The target is a bacterial glycosyltransferase family 1 protein: MSSLSEEGVSQKAWVVFSGQTEFLWLKFLRPGFRHCYVLLNDGERWSSVDPLSHFTEVAIHHHVPPDFDLPAWLESRGLKPVFAPLRRPLKKPAPLMLFTCVEAVKRILGIHRRFILTPWQLYKYLEKGDSSWAA

The starting antibody Fv, with heavy (HC) and light (LC) chains each numbered sequentially: VH: QVQLVQSGAEVKKPGSSVKVSCKASGGTFSTALYHWVRQAPGQGLEYLGYIELLLRTTNYNEKFKGRVTITADKSTSTAYMELSSLRSEDTAVYYCARFELGKDNTEELYWGQGTMVTVSS VL: DVVMTQSPLSLPVTLGQPASISCRSSQSLDPGDGMTLLYWFQQRPGQSPRRLIYKASNRDSGVPDRFSGSGSGTDFTLKISRVEAEDVGVYYCMQSLQSPYTFGQGTKLEIK

This is the structural model for those sequences.
């Protein structure tokens, strides 16, 4: 599937939540929600943007079929992918915040909500709006 | 539907290695995950590791400390498990199991028939 | 390693009667989103293992309705509502939350 819809969608995004972290102090966070990253599909390829402690890993998964349900696969492996709209917000400055996996994901998605600081808070934010955001 | 056929029984001497194959028919090889599990005679199941082909990762049970190597060959649709520096306690039936998502995202798990590996002097 | 402890280890049951197998993990198997990474397997004599239950309570395709799984956190149960002759074998629980994946010791179900 080289293209989804010329009129509706050029790129889809998910936030993938994980319980793994490289930092001991983050182990106080809710289990399963200690790290997050973005998974993207443009109709041709799956790619991911993973803000790790020492660099942000950008991977293009060229061997994964674009119509393979990678979010369902990751969920079967114990991760929690949540669909997220990839819309560009009105042009305004994002809040000045410390760089964390949550802040990196918020900037990728265009979420300008300064009190979403933890992966669990981001999950709850996306969960409440997931069906309304598909429009 | 996926069918897994493993290589035949082997008798090995201590200190040698064994490579068990698991050939798949059906399914999409490049999106599969292969588990390897063993069972010593009269004993329970023990997990060895996996190779995950979708994201190209492997994971090994550290108990085996690098004696286990799990690989796959896309051209033959075959997964392999190699166990080196064999000991008598490695005598077991070795199973492969293949995980995949079906078309309706049903989590499907298929098992090979098992391969008996006997380690004796 | 996550330790999985089954009880009983031997379970003689009269045909047609219920059976219940307990599995306890050394740490919670919930990754925090309500998904429980606990599985039940059956191994009939001389056969490969077969998955019965995935994610604590979901019956695999082709598994009879008499099998059910329940539990969360650290305590899990596999129930057979009416044991049949074909149910003889060894039952294992397994966790996939943390590597290495680990099995319980097994519960041998026998007909009295």
């Amino acid at each position: 599937m080289s293209s989804l819809s010329e009129e509706g969608v050029s790129q889809k995004a998910w936030v993938v939540f994980s319980g793994q972290t490289e930092f001991l102090w983050l182990k106080f966070l809710r289990p399963g929600f200690r790290h997050c990253y973005v998974l993207l599909n443009d109709g041709e390829r799956w790619s991911s943007v993973d803000p790790l402690s020492h660099f942000t890993e950008v991977a293009i998964h060229h061997h994964v079929p674009p119509d393979f349900d990678l979010p369902a696969w990751l969920e079967s492996r114990g991760l929690k992918p949540v669909f997220a709209p990839l819309r560009r917000p009105l042009k305004k400055p994002a809040p000045l915040m410390l760089f964390t996996c949550v802040e990196a994901v918020k900037r990728i998605l265009g979420i300008h909500r300064r009190f979403i600081l933890t992966p669990w808070q981001l999950y709850k934010y996306l969960e409440k709006g997931d069906s309304s955001w598909a429009a | 539907q996926v069918q897994l056929v493993q290589s035949g029984a082997e008798v090995k001497k201590p200190g040698s290695s064994v490579k068990v194959s698991c050939k798949a028919s059906g399914g999409t090889f490049s999106t599969a995950l292969y588990h390897w599990v063993r069972q010593a005679p009269g004993q329970g199941l023990e997990y060895l590791g996996y190779i995950e082909l979708l994201l190209r990762t492997t994971n090994y049970n550290e108990k085996f400390k690098g004696r286990v190597t799990i690989t796959a060959d896309k051209s033959t649709s075959t997964a392999y498990m190699e166990l080196s520096s064999l000991r008598s306690e490695d005598t077991a039936v070795y199973y492969c199991a293949r995980f995949e998502l079906g078309k309706d995202n049903t989590e499907e798990l298929y098992w090979g028939q098992g391969t008996m590996v006997t380690v004796s002097s | 390693d996550v330790v999985m402890t089954q009880s009983p280890l031997s379970l003689p049951v009269t045909l047609g009667q219920p059976a219940s197998i307990s599995c306890r993990s050394s740490q919670s198997l919930d990754p925090g989103d309500g998904m429980t990474l606990l599985y039940w397997f059956q191994q009939r004599p001389g056969q490969s293992p077969r998955r019965l239950i995935y994610k604590a309570s979901n019956r695999d395709s082709g598994v009879p309705d008499r099998f059910s799984g329940s539990g969360s956190g650290t305590d899990f149960t596999l129930k057979i509502s009416r044991v049949e002759a074909e149910d003889v074998g060894v039952y294992y629980c397994m966790q996939s939350l943390q590597s290495p994946y680990t099995f319980g010791q097994g519960t041998k179900l026998e007909i009295k």

Every structure and every effect on binding described here is a computed prediction, not a measurement.

What does HC F99I do in CDR-H3, where Phe99 rests against the target's Trp73 and Ser76?

Prediction: The variant binds more weakly, and the starting design remains the incumbent. No reliable pose emerges, but branched isoleucine probably cannot replace a flat ring against tryptophan.

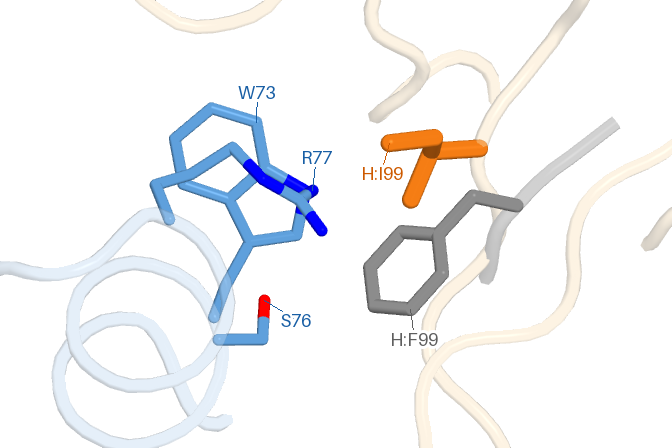
HC F99I, with the old side chain in gray, the new one in orange, and target Trp73, Ser76 and Arg77 in blue. Throughout, dashed lines are the polar contacts of just the one model drawn; the text counts only contacts that most of the models share.

What about combining HC T31F, HC L33D and LC M35S? HC Thr31 touches target Phe68, HC Leu33 meets target Trp73 and Arg77, and LC Met35 lies against target Glu75.

Prediction: This combination binds more weakly, and its placement is uncertain. Losing the nonpolar surface of leucine and methionine may hurt, though no single substitution can be blamed.

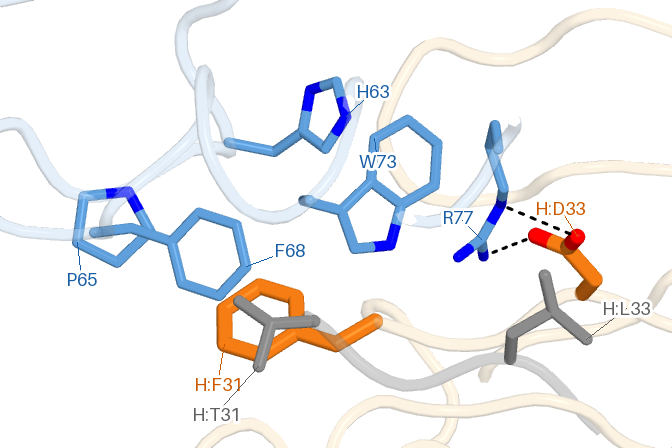
HC T31F and L33D near target Phe68, Trp73 and Arg77.

How does LC Y101E fare, replacing a CDR-L3 tyrosine that hydrogen-bonds to target Arg77?

Prediction: It binds far more tightly and becomes the incumbent. Glu101 itself makes no lasting contact. Elsewhere, HC Glu52 gains a hydrogen bond to target Trp73, and HC Leu54 loses touch with target Leu70. A negative charge may suit the nearby arginine, but the contacts do not explain so large a gain.

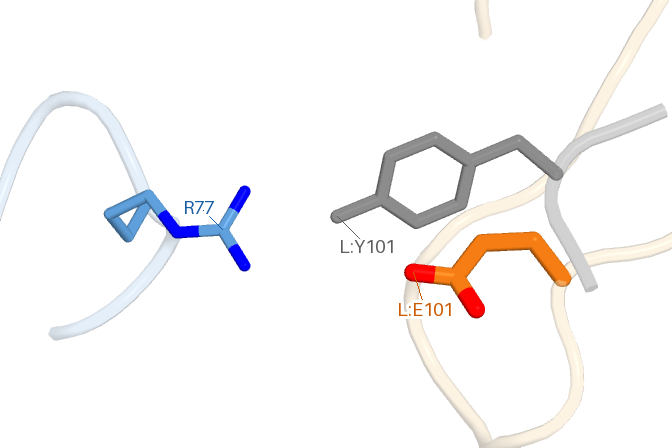
LC Y101E with target Arg77.

HC Ala32, in CDR-H1, only grazes target Trp73. What happens with HC A32F?

Prediction: The antibody binds far more weakly, with no dependable pose. A rigid ring here may disturb the loop that carries the contacts of HC Thr31 and Leu33.

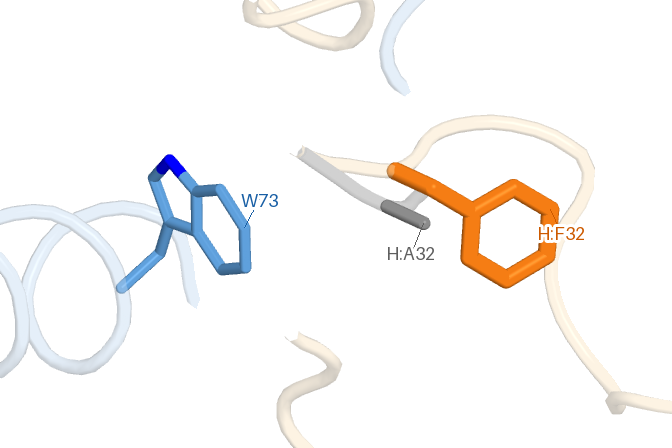
HC A32F beside target Trp73.

And HC A32V, at the same spot on the fringe of target Trp73?

Prediction: With valine, the design binds more weakly, so alanine stays. Val32 still hardly reaches the tryptophan. HC Tyr50 gains a hydrogen bond to target Arg77, and HC Leu101 shifts from target Ala72 to Ser76. However, HC Leu33 leaves target Trp73 and HC Asn105 loses its hydrogen bond to target Asp69, suggesting a costly rearrangement.

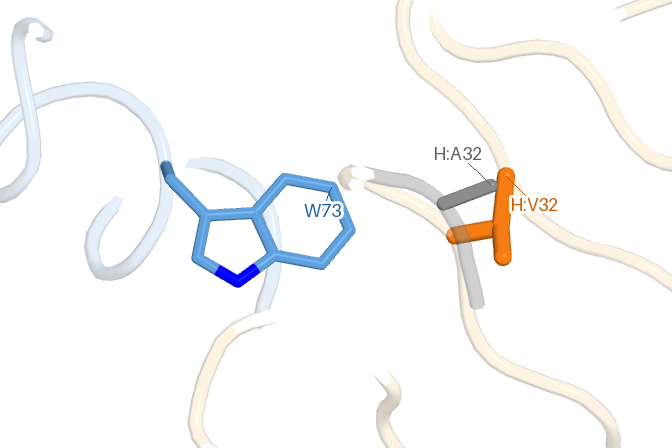
HC A32V beside target Trp73.

What follows from LC G32F, at a CDR-L1 glycine that only brushes target Arg30, Pro31, Phe33 and Trp120?

Prediction: The variant binds more tightly and takes over as incumbent. The new ring nestles against target Phe17, Gly32, Phe33, Leu79 and Lys80, plausibly burying a largely hydrophobic patch that glycine cannot cover. Next door, LC Asp33 loses a hydrogen bond to target Tyr123 but also escapes the like charge of target Glu127.

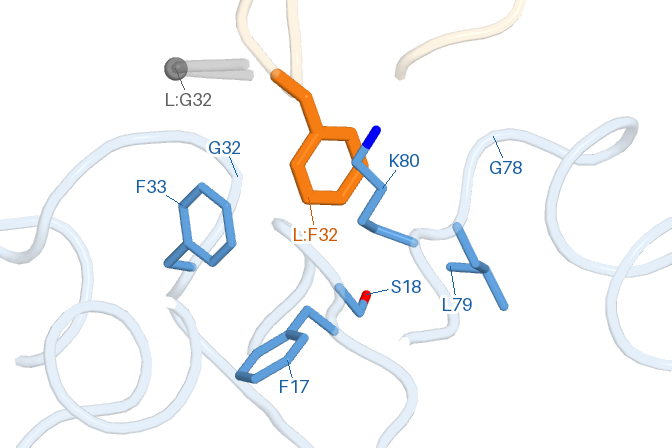
LC G32F among target Phe17, Gly32, Phe33, Leu79 and Lys80.

How do HC E52D, HC L54V and the reversion LC E101Y work together? In CDR-H2, Glu52 touches and hydrogen-bonds to target Trp73, while Leu54 contacts target Val64, Phe68 and Trp73 and makes a backbone hydrogen bond to target His63. LC Glu101 has no regular partner.

Prediction: The result binds more tightly, and all three substitutions carry forward. HC Asp52 keeps its hold on the tryptophan and adds a salt bridge to target Arg77, to which LC Tyr101 again hydrogen-bonds. HC Val54 gives up only target Val64, and HC Leu55 moves from target His61 onto Trp73 and Leu74. The salt bridge may make an acid at LC 101 unnecessary, but the individual effects cannot be separated.

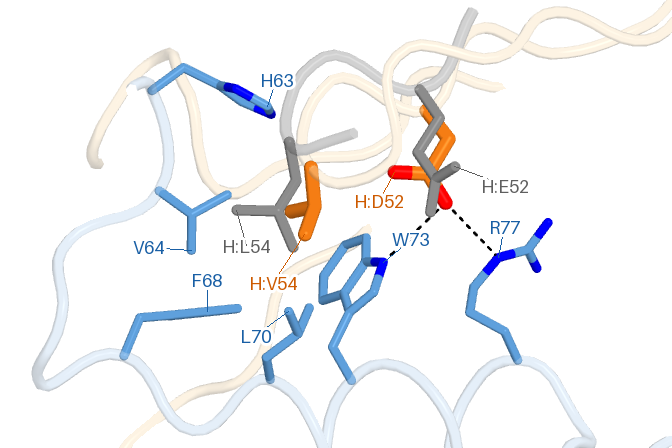
HC L54V and E52D with target His63, Val64, Phe68, Trp73 and Arg77.

What does HC V54R do, where valine sits against target Phe68 and Trp73 and its backbone bonds to target His63?

Prediction: The arginine variant binds far more weakly and cannot be placed with confidence. A long, charged side chain probably fits badly against these aromatic rings.

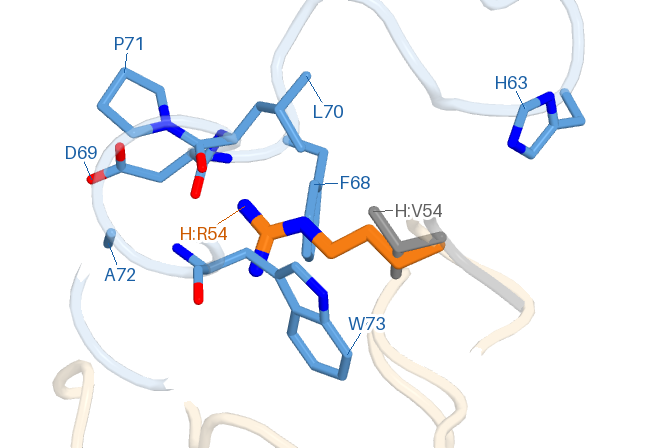
HC V54R, overlaid on the earlier design's pose, with target His63, Phe68, Leu70 and Trp73.

What if HC D52W, L55T and N105Y arrive together? Asp52 engages target Trp73 and Arg77, Leu55 covers target Trp73 and Leu74, and Asn105 hydrogen-bonds to target Asp69 while touching Ala72.

Prediction: This variant binds more weakly than the incumbent. HC Trp52 touches the same partners but loses the hydrogen bond and salt bridge, HC Thr55 merely skims target His61 and His63, and HC Tyr105 preserves the asparagine's contacts. Among other shifts, HC Glu107 gains a salt bridge to target Arg77 and LC Phe32 leaves target Phe17. The losses seem to outweigh the gains.

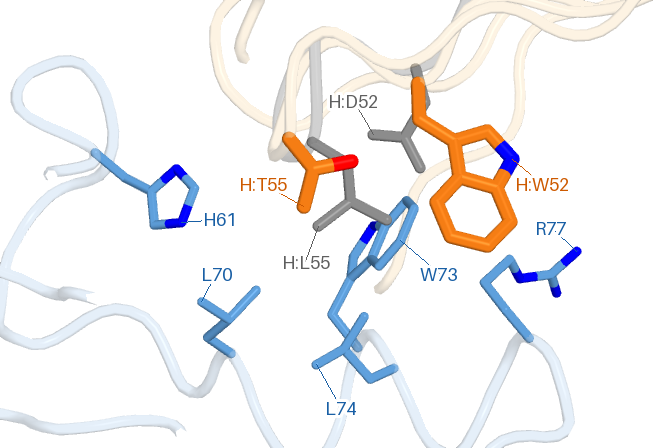
HC D52W and L55T with target His61, Trp73, Leu74 and Arg77.

How does HC E100G play out at a CDR-H3 glutamate in marginal contact with target Trp73?

Prediction: Binding is about the same, and the incumbent stays. Glycine's contact is just as faint, while HC Asn105 adds packing against target Asp69. The glutamate side chain apparently contributes little.

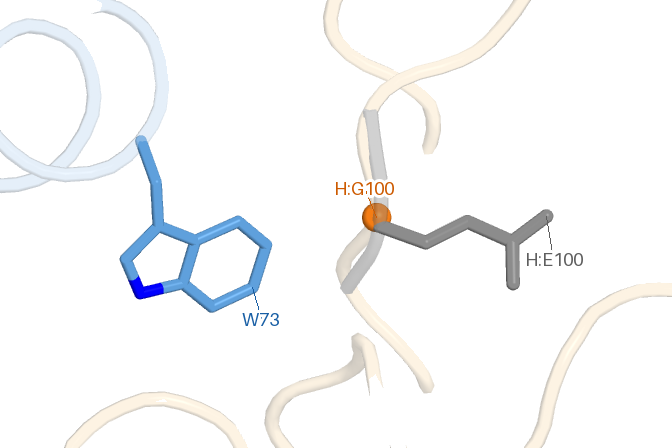
HC E100G near target Trp73.

What comes of HC T58I, at a CDR-H2 threonine with no consistent target contact?

Prediction: The variant binds about as tightly and is not kept. Isoleucine also finds no partner, which likely explains the indifference.

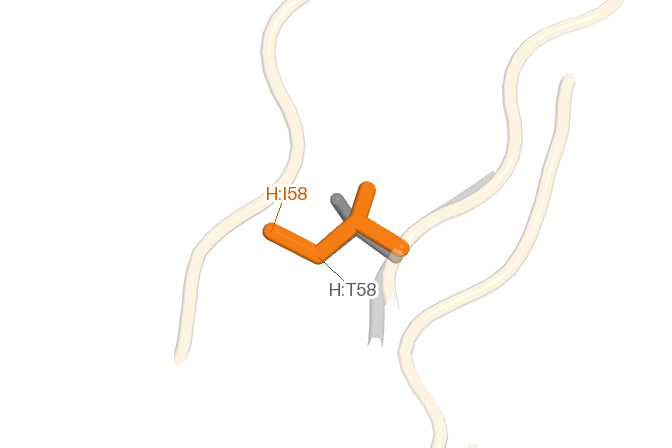
HC T58I, with no target residue close enough to draw.

What is the joint effect of HC D52W, HC V54T and LC F32E? The aspartate bonds to target Trp73 and Arg77, the valine meets target His63, Phe68 and Trp73, and the phenylalanine covers the patch around target Phe33.

Prediction: The design binds far more weakly, and no trustworthy pose is found. Removing a salt bridge while making two hydrophobic contacts polar could hurt at all three sites.

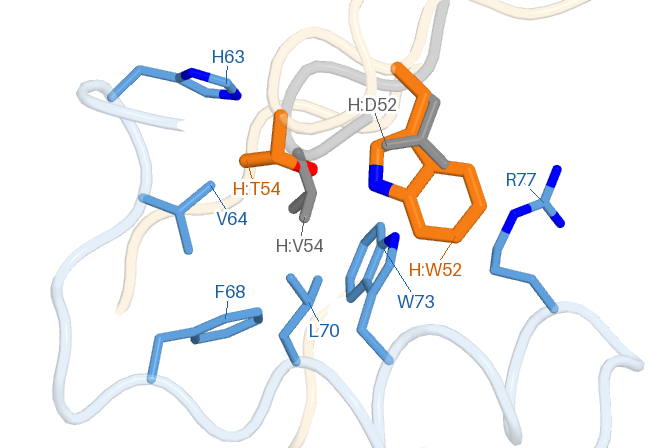
HC V54T and D52W, overlaid on the earlier design's pose, with target His63, Phe68, Trp73 and Arg77.

Back at the alanine that grazes target Trp73, what does HC A32M do?

Prediction: Binding is essentially unchanged, and alanine is retained. Methionine also scarcely touches the tryptophan. Size alone therefore cannot explain this position; perhaps a flexible, unbranched chain adapts where valine and phenylalanine cannot.

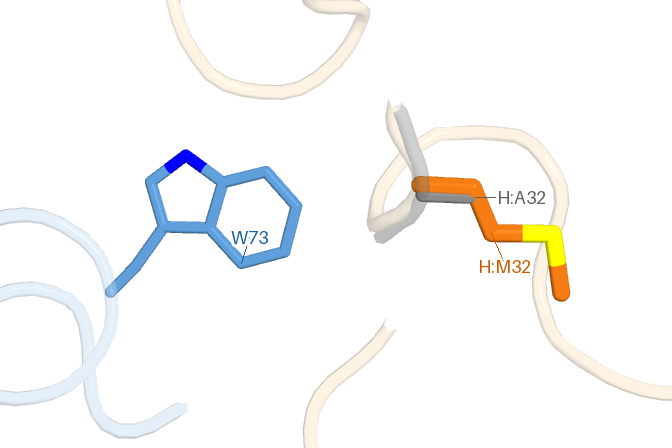
HC A32M beside target Trp73.

What about HC F99Y, which adds a hydroxyl to the ring lying against target Trp73 and Ser76?

Prediction: The two designs bind about equally, so phenylalanine stays. Tyrosine keeps the tryptophan contact and hydrogen-bonds to the serine. Set beside the isoleucine result, this suggests that the aromatic ring is what matters.

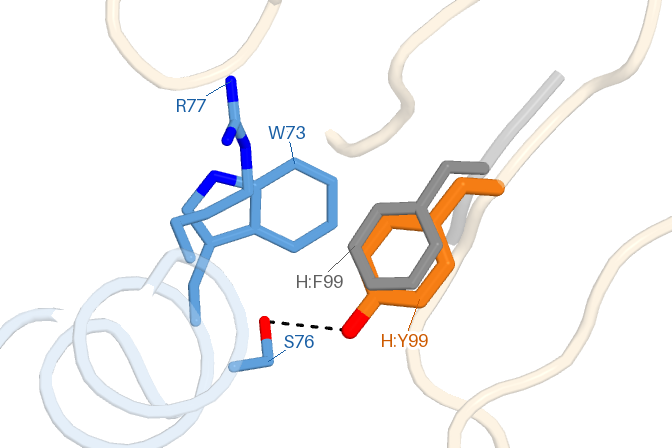
HC F99Y with target Trp73, Ser76 and Arg77.

HC Glu107 leans on target Ser76. How does HC E107H compare?

Prediction: Binding holds level, leaving the incumbent in place. Histidine makes the same contact, and LC Lys55 switches its hydrogen bond from the backbone of target Ser76 to that of Glu75. A negative charge seems dispensable here.

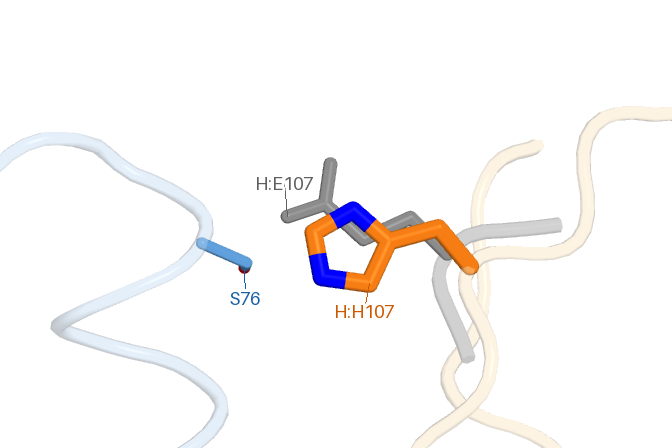
HC E107H beside target Ser76.

What happens with HC T31E, L55Q and L101V? Thr31 touches target Phe68, Leu55 meets target Trp73 and Leu74, and Leu101 rests on target Ala72 and Trp73.

Prediction: The variant binds far more weakly and is dropped. Its pose is unresolved, but two more polar side chains and a shorter one plausibly erode the hydrophobic packing.

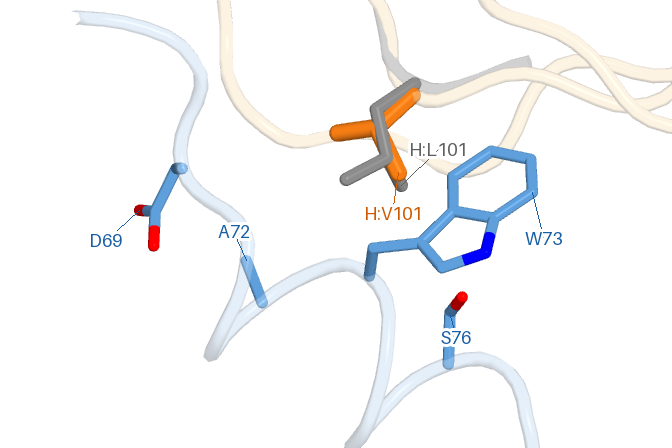
HC L101V, overlaid on the earlier design's pose, with target Asp69, Ala72, Trp73 and Ser76.

The best design overall carries HC E52D, HC L54V and LC G32F: VH: QVQLVQSGAEVKKPGSSVKVSCKASGGTFSTALYHWVRQAPGQGLEYLGYIDLVLRTTNYNEKFKGRVTITADKSTSTAYMELSSLRSEDTAVYYCARFELGKDNTEELYWGQGTMVTVSS VL: DVVMTQSPLSLPVTLGQPASISCRSSQSLDPFDGMTLLYWFQQRPGQSPRRLIYKASNRDSGVPDRFSGSGSGTDFTLKISRVEAEDVGVYYCMQSLQSPYTFGQGTKLEIK

It is predicted to bind far more tightly than the start, with moderate confidence in the modelled interface.

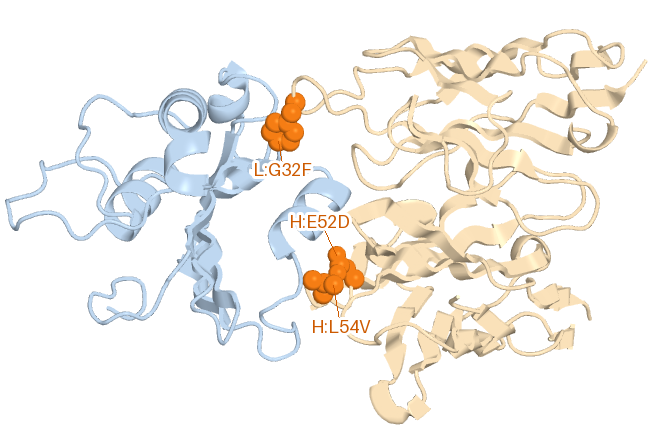
The final complex, with the target in pale blue, the binder in pale orange and side chains that differ from the start as orange spheres.

The predictions favor a binder that surrounds the target helix bearing Trp73 and Arg77. The tryptophan is enclosed by HC Leu33, Leu55 and Leu101, an aliphatic residue at HC 54 and an aromatic ring at HC 99. The arginine takes a salt bridge from HC Asp52 and hydrogen bonds from HC Tyr50 and LC Tyr101, although glutamate at LC 101 is favored in the earlier setting of HC Glu52 and Leu54. LC Phe32 covers a second patch around target Phe17, Phe33 and Leu79.

The predictions tolerate the substitutions tried at HC 58, 100 and 107. They disfavor arginine at HC 54, isoleucine at HC 99, and valine or phenylalanine at HC 32. On the evidence of combined substitutions only, they also argue against tryptophan at HC 52 and against polar replacements for the hydrophobic contacts.